Nanobody substitutions against a DUF4180 protein

The target is a DUF4180 domain-containing protein from Spirochaetota, possibly one domain of a longer chain. The site is a mostly helical surface where hydrophobic side chains lie among polar and charged ones. The binder is a nanobody of 126 residues, with loops CDR1, CDR2 and CDR3. All structures and binding effects here are computed, and it would take experiments to confirm them.

Target sequence: MDTNEHRINGVSVLEILDDNEVLSDIQDLLDIVSDFSVKRLIFRKEQINPDFFDLSTGLAGNILQKASTYRIHIGIVGDFSTVENKSLRDFIYESNQTKQIVFKPTVHDVLKVFCR

Starting nanobody: QVQLVESGGGSVQAGGSLRLSCAASGNISSFFTVGWFRQAPGKEREGVAALNIILRFPYYADSVKGRFTVSLDNAKNTVYLQMNSLKPEDTALYYCAATKSYVGSAALEPSAYDYWGQGTQVTVSA

Co-folded model of the target and the binder:
């Protein structure tokens, strides 16, 4: 797995660099956290099982429930300005307000949130 | 079989405060959203406040904003409704409800919820 570790203000954040899907389910998240000993992760939208972005599948809920339990913070990088689905748009807005999971256009924007 | 049990209801004078509790028989964090609803005699059940348990994101009816606060104590497996500056029109039977689904802006709609408590009475005298 190709990664880049960012250390800013004493906070470590792991950016995943792979060109393929790496987050298909909750077990993948837990394995990455365990293997790299990190609690703050950055994924690109394309690295995540597309069912995550269809909230009716339950995948986002399942992953985020475990992330909350283990205090794992997730940044998702991509262009979310064109999301038309109301449920997903509302979820993104709410997520960015509470900051356990954030949806931002760039890695830098995620780092600003995680590394204050 | 998940059960929700409300407590903390009672009678208070206008301007007073009450804190309602909603305890789950299972793990409350297995729900996506927990909501508080109320029904006064002769009226339809209406949403009061709700909390997205996963994101800790609150929703409030306009009639209670600034007066009521919803919160979670995960260690006690309990969602609270802190009700301040109570008014006679807040008199109602208050219900806790929960769903395992993301509901977003529908968080105050009773039809979005699958699990319901039996209710606790709140009475506010002038």
């Amino acid at each position: 797995m190709d990664t880049n570790e960012h250390r800013i203000n004493g906070v470590s954040v792991l950016e995943i660099l792979d060109d393929n899907e790496v987050l298909s389910d909750i077990q993948d998240l837990l394995d990455i956290v365990s293997d790299f000993s990190v609690k703050r992760l950055i994924f690109r939208k394309e690295q995540i099982n597309p069912d995550f972005f269809d909230l009716s599948t339950g995948l986002a809920g399942n992953i985020l429930q475990k992330a909350s339990t283990y205090r794992i913070h997730i940044g998702i990088v991509g262009d979310f300005s064109t999301v038309e689905n109301k449920s997903l748009r509302d979820f993104i807005y709410e997520s960015n307000q509470t900051k356990q999971i954030v949806f931002k256009p760039t890695v830098h924007d995620v780092l600003k949130v995680f590394c204050r | 079989q998940v059960q929700l049990v409300e407590s903390g209801g009672g009678s208070v004078q206008a301007g007073g405060s009450l804190r309602l509790s909603c305890a789950a028989s299972g793990n409350i964090s297995s729900f996506f959203t927990v909501g508080w609803f109320r029904q006064a005699p002769g009226k339809e059940r209406e949403g009061v406040a709700a909390l997205n348990i996963i994101l800790r994101f609150p929703y409030y009816a306009d009639s209670v904003k600034g007066r009521f606060t919803v919160s979670l104590d995960n260690a006690k497996n309990t969602v609270y409704l802190q009700m301040n500056s109570l008014k006679p029109e807040d008199t109602a039977l208050y219900y806790c409800a929960a769903t395992k689904s993301y509901v977003g802006s529908a968080a105050l709609e009773p039809s979005a919820y699958d699990y319901w408590g039996q209710g606790t009475q709140v009475t506010v005298s002038a």

Numbering runs sequentially along each chain, not by an antibody scheme. Substitutions are always in the binder. Each candidate is made from the incumbent, the best design so far, and compared with it.

Candidate 1. What does Ala112Glu do in CDR3? Prediction: binding is essentially unchanged. Neither alanine nor glutamate keeps a steady contact with the target, so the new charge has no evident partner. Binder Ser105 gains a hydrogen bond to target Asp90, without a clear benefit overall. The starting design remains the incumbent.

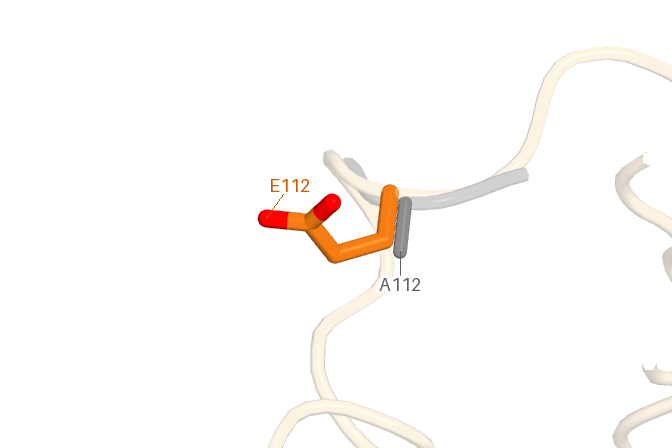
Ala112Glu has no target residue near enough to draw; throughout the close-ups, the old side chain is gray, the new one orange and target residues blue. In every panel, a dashed line is a polar contact in that particular model; the text follows the consensus of the predictions, so the two can differ.

Candidate 2. How does the design fare with Phe57Glu in CDR2? Prediction: binding is far weaker. The phenylalanine lies against target Glu94, Gln97 and Thr98, whereas the variant has no reliable bound position. Even polar residues offer carbon surfaces for a ring to cover. Glutamate probably forfeits that cover, and its charge may also repel target Glu94. Phe57 stays.

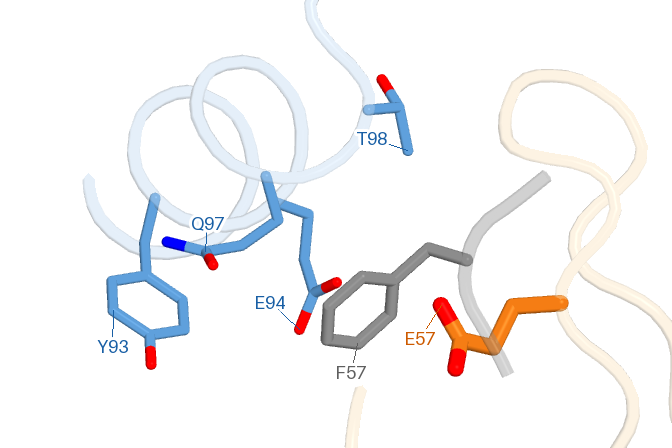
Phe57Glu is shown with target Tyr93, Glu94, Gln97 and Thr98.

Candidate 3. What follows from Thr33Tyr in CDR1, Leu55Phe in CDR2, and Lys100Gly and Ser105Gly in CDR3? Prediction: much weaker binding, with no dependable model of the complex. In the incumbent, binder Leu55 nestles against target Phe91, Glu94 and Ser95, and its backbone hydrogen-bonds to target Thr98. A bulkier ring may not fit there. Glycine also removes the hydroxyl with which binder Ser105 can bond to target Lys86, while binder Thr33 and Lys100 have no lasting contacts to lose. No single substitution can be blamed, and none is kept.

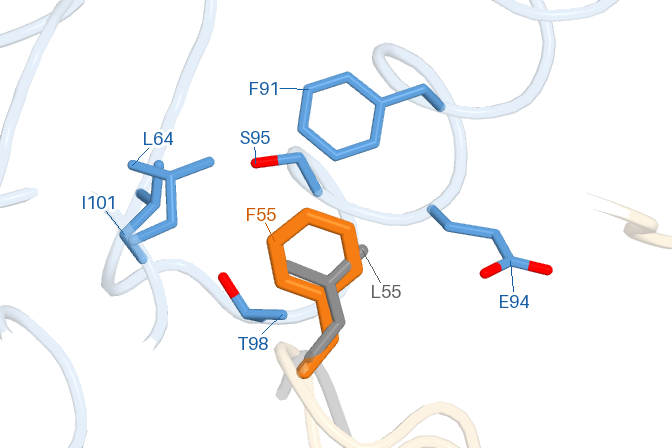
Leu55Phe in the binder is shown with target Leu64, Phe91, Glu94, Ser95, Thr98 and Ile101.

Candidate 4. What happens when Ile54Gln, Leu55Phe and Phe57Pro in CDR2 join Tyr102Phe in CDR3? Prediction: binding weakens sharply. All four original residues touch the target, and the variant cannot be placed with confidence. Binder Ile54 rests on target Leu64 and Gln65, so glutamine puts a polar group at a partly hydrophobic contact. Proline removes the ring at 57 and restricts the backbone. The effects of the individual changes cannot be separated, and the incumbent stands.

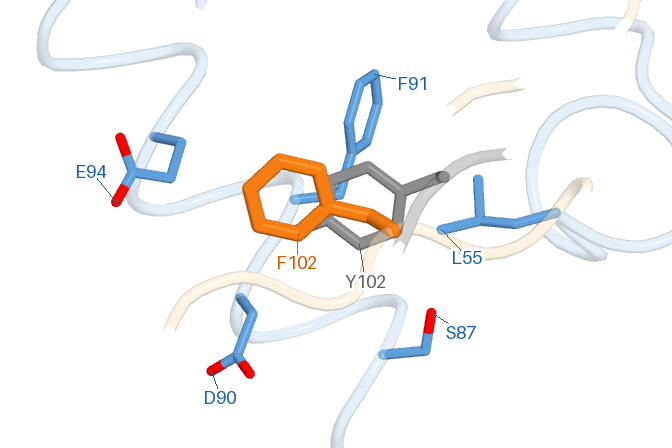
Tyr102Phe is shown with target Leu55, Ser87, Asp90, Phe91 and Glu94.

Candidate 5. How do Phe57Ser and Tyr59His in CDR2 combine with Tyr102His and Gly104Pro in CDR3? Prediction: the result is far weaker binding and an uncertain pose. The three original aromatic residues all lie against target Glu94, both tyrosines hydrogen-bond to it, and binder Gly104 grazes it. Smaller, more polar side chains plausibly cover this helix less well, and proline may distort CDR3. The set is dropped.

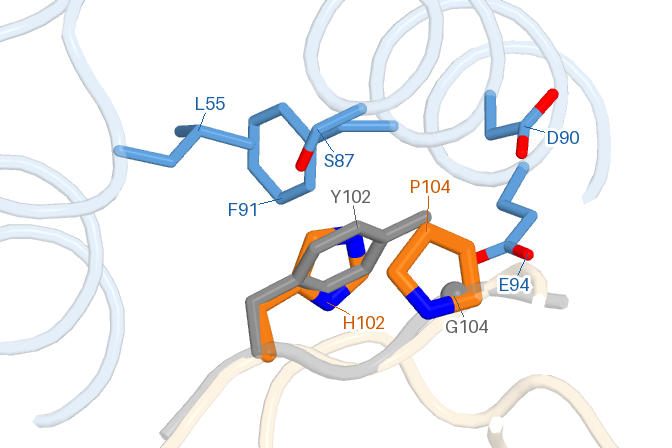
Tyr102His and Gly104Pro are laid onto the incumbent's pose, with target Leu55, Ser87, Asp90, Phe91 and Glu94.

Candidate 6. What is the effect of Tyr102Arg alone in CDR3? Prediction: binding becomes much weaker. The tyrosine contacts target Leu55, Ser87, Asp90, Phe91 and Glu94, with hydrogen bonds to the Phe91 backbone and to Glu94. With arginine, no convincing complex emerges, although the nearby acids might seem to invite a positive charge. The likely lesson is that target Leu55 and Phe91 are better served by a largely nonpolar ring. The incumbent is retained.

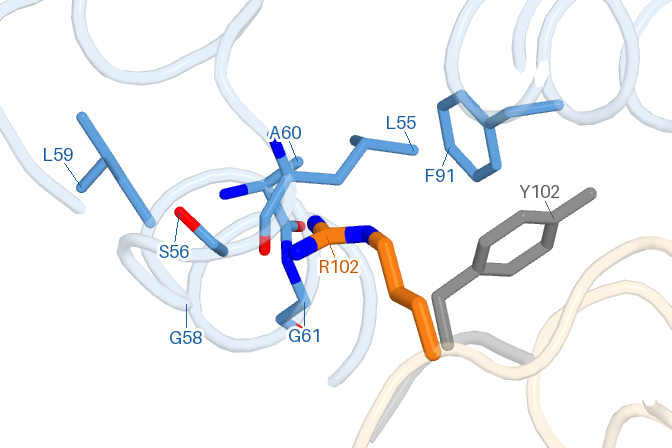
Tyr102Arg is laid onto the incumbent's pose, with target residues including Leu55, Ala60, Gly61 and Phe91.

Candidate 7. What comes of Pro58Thr in CDR2 with Lys100Gly, Ala107Ser and Glu109Asp in CDR3? Prediction: binding is weaker. None of the original residues touches the target steadily, yet the variant's placement becomes unreliable, so direct contacts do not explain the loss. Removing a proline and adding a glycine could loosen the loops that present the contacting residues. These substitutions are not carried forward.

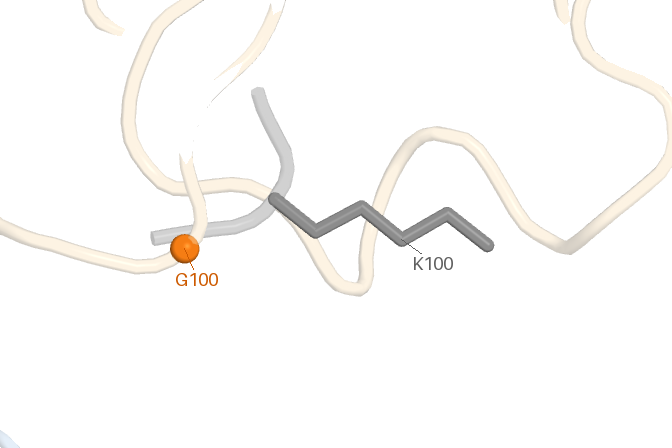
Lys100Gly is shown with no target residue close enough to draw.

Candidate 8. Where do Phe57Thr and Tyr59Asn in CDR2, plus Tyr102Asp and Ser105Asp in CDR3, leave the design? Prediction: with far weaker binding and no trustworthy pose. Three rings that cover the target helix give way to short polar groups. Aspartate at 105 could in principle pair with target Lys86, as the serine does, but the new acids also enter a region containing target Asp90 and Glu94. Lost packing and charge repulsion may both contribute. The incumbent holds.

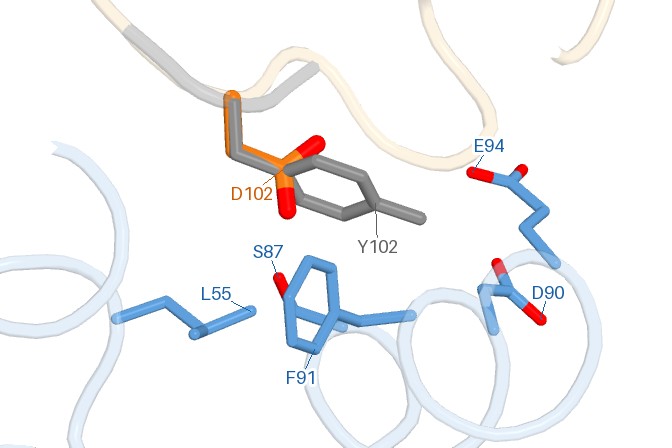
Tyr102Asp is laid onto the incumbent's pose, with target Leu55, Ser87, Asp90, Phe91 and Glu94.

Candidate 9. What does Tyr59Lys do in CDR2? Prediction: it makes binding much weaker. The tyrosine both leans on target Glu94 and hydrogen-bonds to it. Lysine could in theory form a salt bridge there, but the variant settles into no credible binding position. A rigid ring with a well-placed hydroxyl seems to offer something a flexible charged chain cannot. Tyr59 is kept.

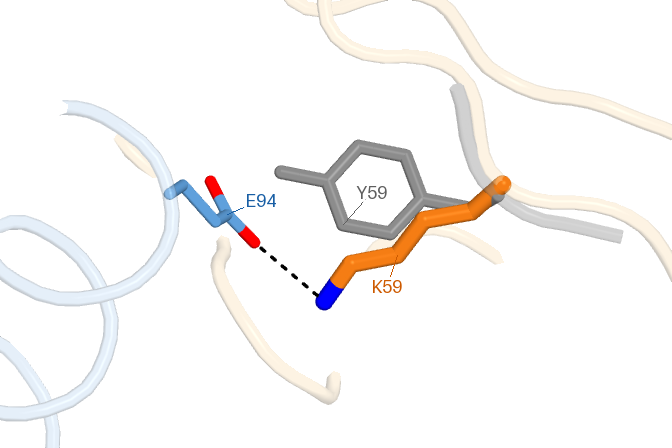
Tyr59Lys is shown with target Glu94.

Candidate 10. How does Tyr102Phe in CDR3 perform by itself? Prediction: binding is stronger. The ring still meets target Leu55, Ser87, Asp90, Phe91 and Glu94, though the tyrosine's hydrogen bonds are gone. Elsewhere, binder Asn52 gains a hydrogen bond to target Glu94, and binder Ser105 bonds to target Asp90 through both side chain and backbone. The ring thus appears to matter more than its hydroxyl, which may be costly to bury. This also suggests that the trouble in candidate 4 came from the CDR2 changes. The Phe102 design becomes the incumbent.

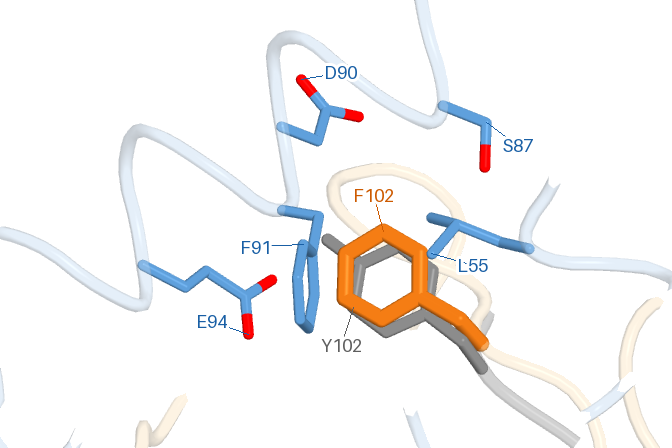
Tyr102Phe is shown with target Leu55, Ser87, Asp90, Phe91 and Glu94.

Candidate 11. What results from Phe32Asn in CDR1, Phe57Asp in CDR2, and Phe102Gly and Ser105Arg in CDR3? Prediction: binding is far weaker, and the pose is unresolved. In the incumbent, binder Phe32 touches target Gly61 and Phe91, while binder Phe57 spans target Tyr93, Glu94, Gln97 and Thr98. Losing these rings along with Phe102 probably strips away much of the hydrophobic interface. Arginine also replaces a small serine that bonds to both target Lys86 and Asp90. Nothing is adopted.

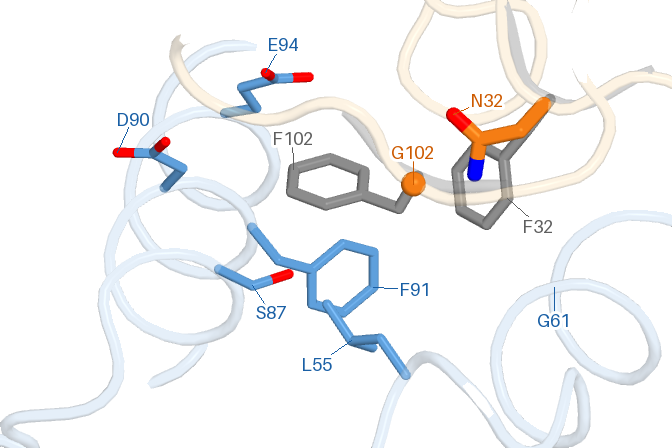
Phe102Gly and Phe32Asn are laid onto the incumbent's pose, with target residues including Leu55, Gly61, Phe91 and Glu94.

Candidate 12. What about Phe32Tyr in CDR1, Arg56His and Phe57Lys in CDR2, and Phe102Arg in CDR3? Prediction: much weaker binding, without a reliable complex. Binder Arg56 only brushes target Thr98, but the rings at 57 and 102 make broad contacts. Putting charges in their place echoes candidates 2 and 6 and could account for the loss, leaving the other two substitutions unjudged. The incumbent is unchanged.

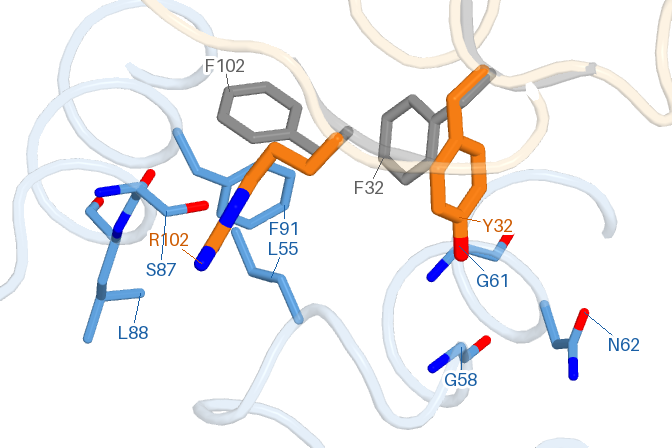
Phe102Arg and Phe32Tyr are laid onto the incumbent's pose, with target residues including Leu55, Gly61, Leu88 and Phe91.

Candidate 13. How does binding respond to Ser29Thr in CDR1? Prediction: it stays about the same. Serine and threonine make the same backbone hydrogen bond to target Gln65, which presumably explains why an extra methyl group matters so little. The incumbent keeps Ser29.

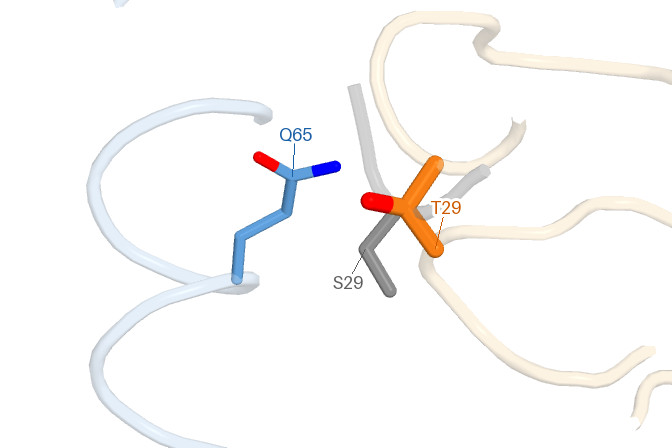
Ser29Thr is shown with target Gln65.

Candidate 14. What is the outcome of Phe32Ile in CDR1 with Thr99Val, Ser101Gly and Ala106Ser in CDR3? Prediction: stronger binding. Where binder Phe32 lay against target Gly61 and Phe91, isoleucine only skims Gly61 and Gln65. Positions 99, 101 and 106 have no steady target contact before or after. Binder Phe102 gains target Ala60 and Gly61 and leaves Ser87 and Asp90, while the bond from binder Asn52 to target Glu94 disappears. A smaller residue at 32, or a reshaped CDR3, may let the ring settle into more hydrophobic surroundings, but no one substitution can take the credit. All four pass into the new incumbent.

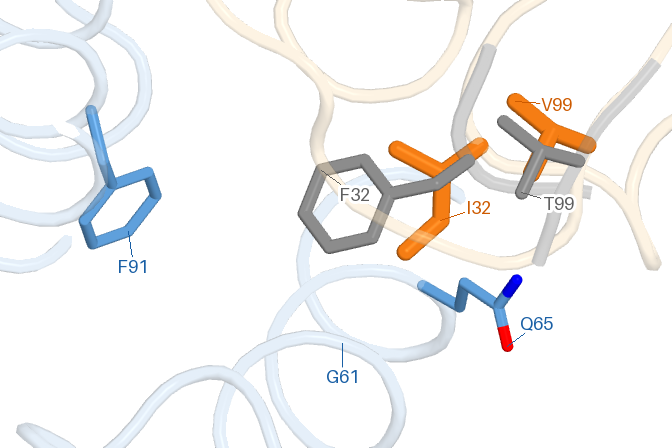
Phe32Ile and Thr99Val are shown with target Gly61, Gln65 and Phe91.

Candidate 15. What do Phe31Leu in CDR1, Arg56His in CDR2, and Phe102Met and Gly104Leu in CDR3 do together? Prediction: they leave binding far weaker, with no assured pose. Binder Phe31 and Arg56 make only glancing contacts, but Phe102 sits against target Leu55, Ala60, Gly61 and Phe91. Methionine, though hydrophobic, may not replace its flat ring, and leucine at 104 may crowd target Asp90 and Glu94. The cause is not isolated, and the set is discarded.

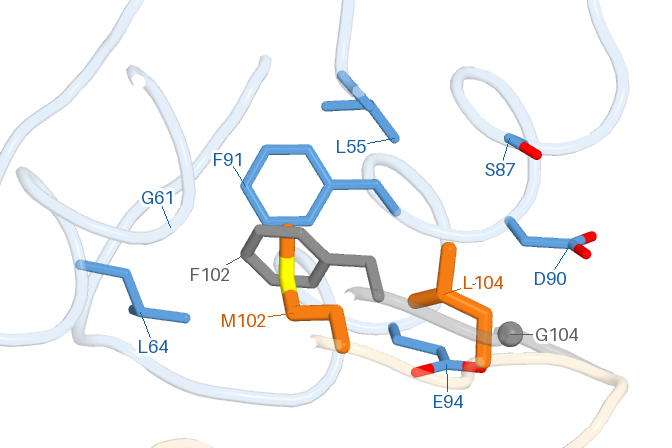
Phe102Met and Gly104Leu are shown with target residues including Leu55, Asp90, Phe91 and Glu94.

Candidate 16. What does Gly104Glu alone do in CDR3? Prediction: binding is much weaker. The glycine just reaches target Asp90 and Glu94, and the glutamate variant has no well-defined bound position. Repulsion from those acids is plausible. Since the proline and leucine variants also fared poorly, albeit alongside other changes, the position may also need glycine's small size or backbone freedom. Gly104 stays.

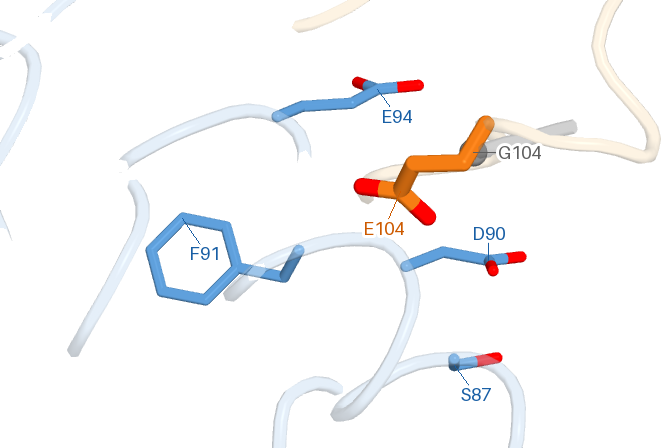
Gly104Glu is shown with target Ser87, Asp90, Phe91 and Glu94.

The best design overall is candidate 14, carrying Phe32Ile, Thr99Val, Ser101Gly, Tyr102Phe and Ala106Ser. Its predicted binding is far stronger than that of the starting nanobody, though the modelled interface is only moderately certain.

Final nanobody: QVQLVESGGGSVQAGGSLRLSCAASGNISSFITVGWFRQAPGKEREGVAALNIILRFPYYADSVKGRFTVSLDNAKNTVYLQMNSLKPEDTALYYCAAVKGFVGSSALEPSAYDYWGQGTQVTVSA

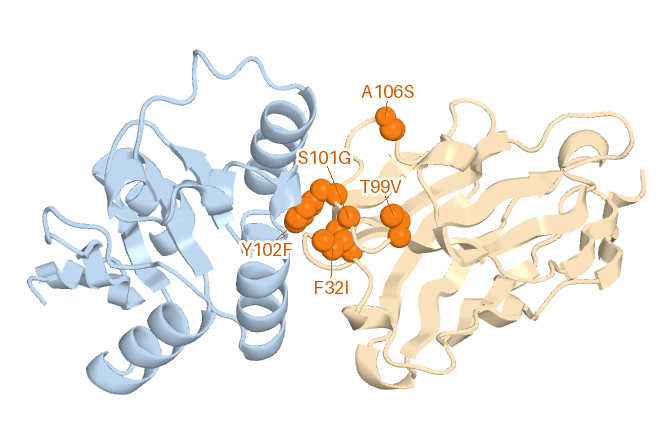
The final complex is shown with the target pale blue, the binder pale orange and the side chains that differ from the start as orange spheres.

The predictions favor a binder with aromatic residues at three positions: phenylalanine at 102 against target Leu55, Ala60, Gly61 and Phe91; phenylalanine at 57 across target Tyr93, Glu94, Gln97 and Thr98; and tyrosine at 59, bonded to target Glu94. Aliphatic binder Ile54 and Leu55 extend the packing, and the small polar binder Ser105 links to target Lys86 and Asp90, although these three are never changed alone. Position 29 accepts serine or threonine, and 104 is best left as glycine. The predictions argue against trading the three rings for charged or small polar side chains, even where a salt bridge looks possible, and against placing an acid beside target Asp90 and Glu94.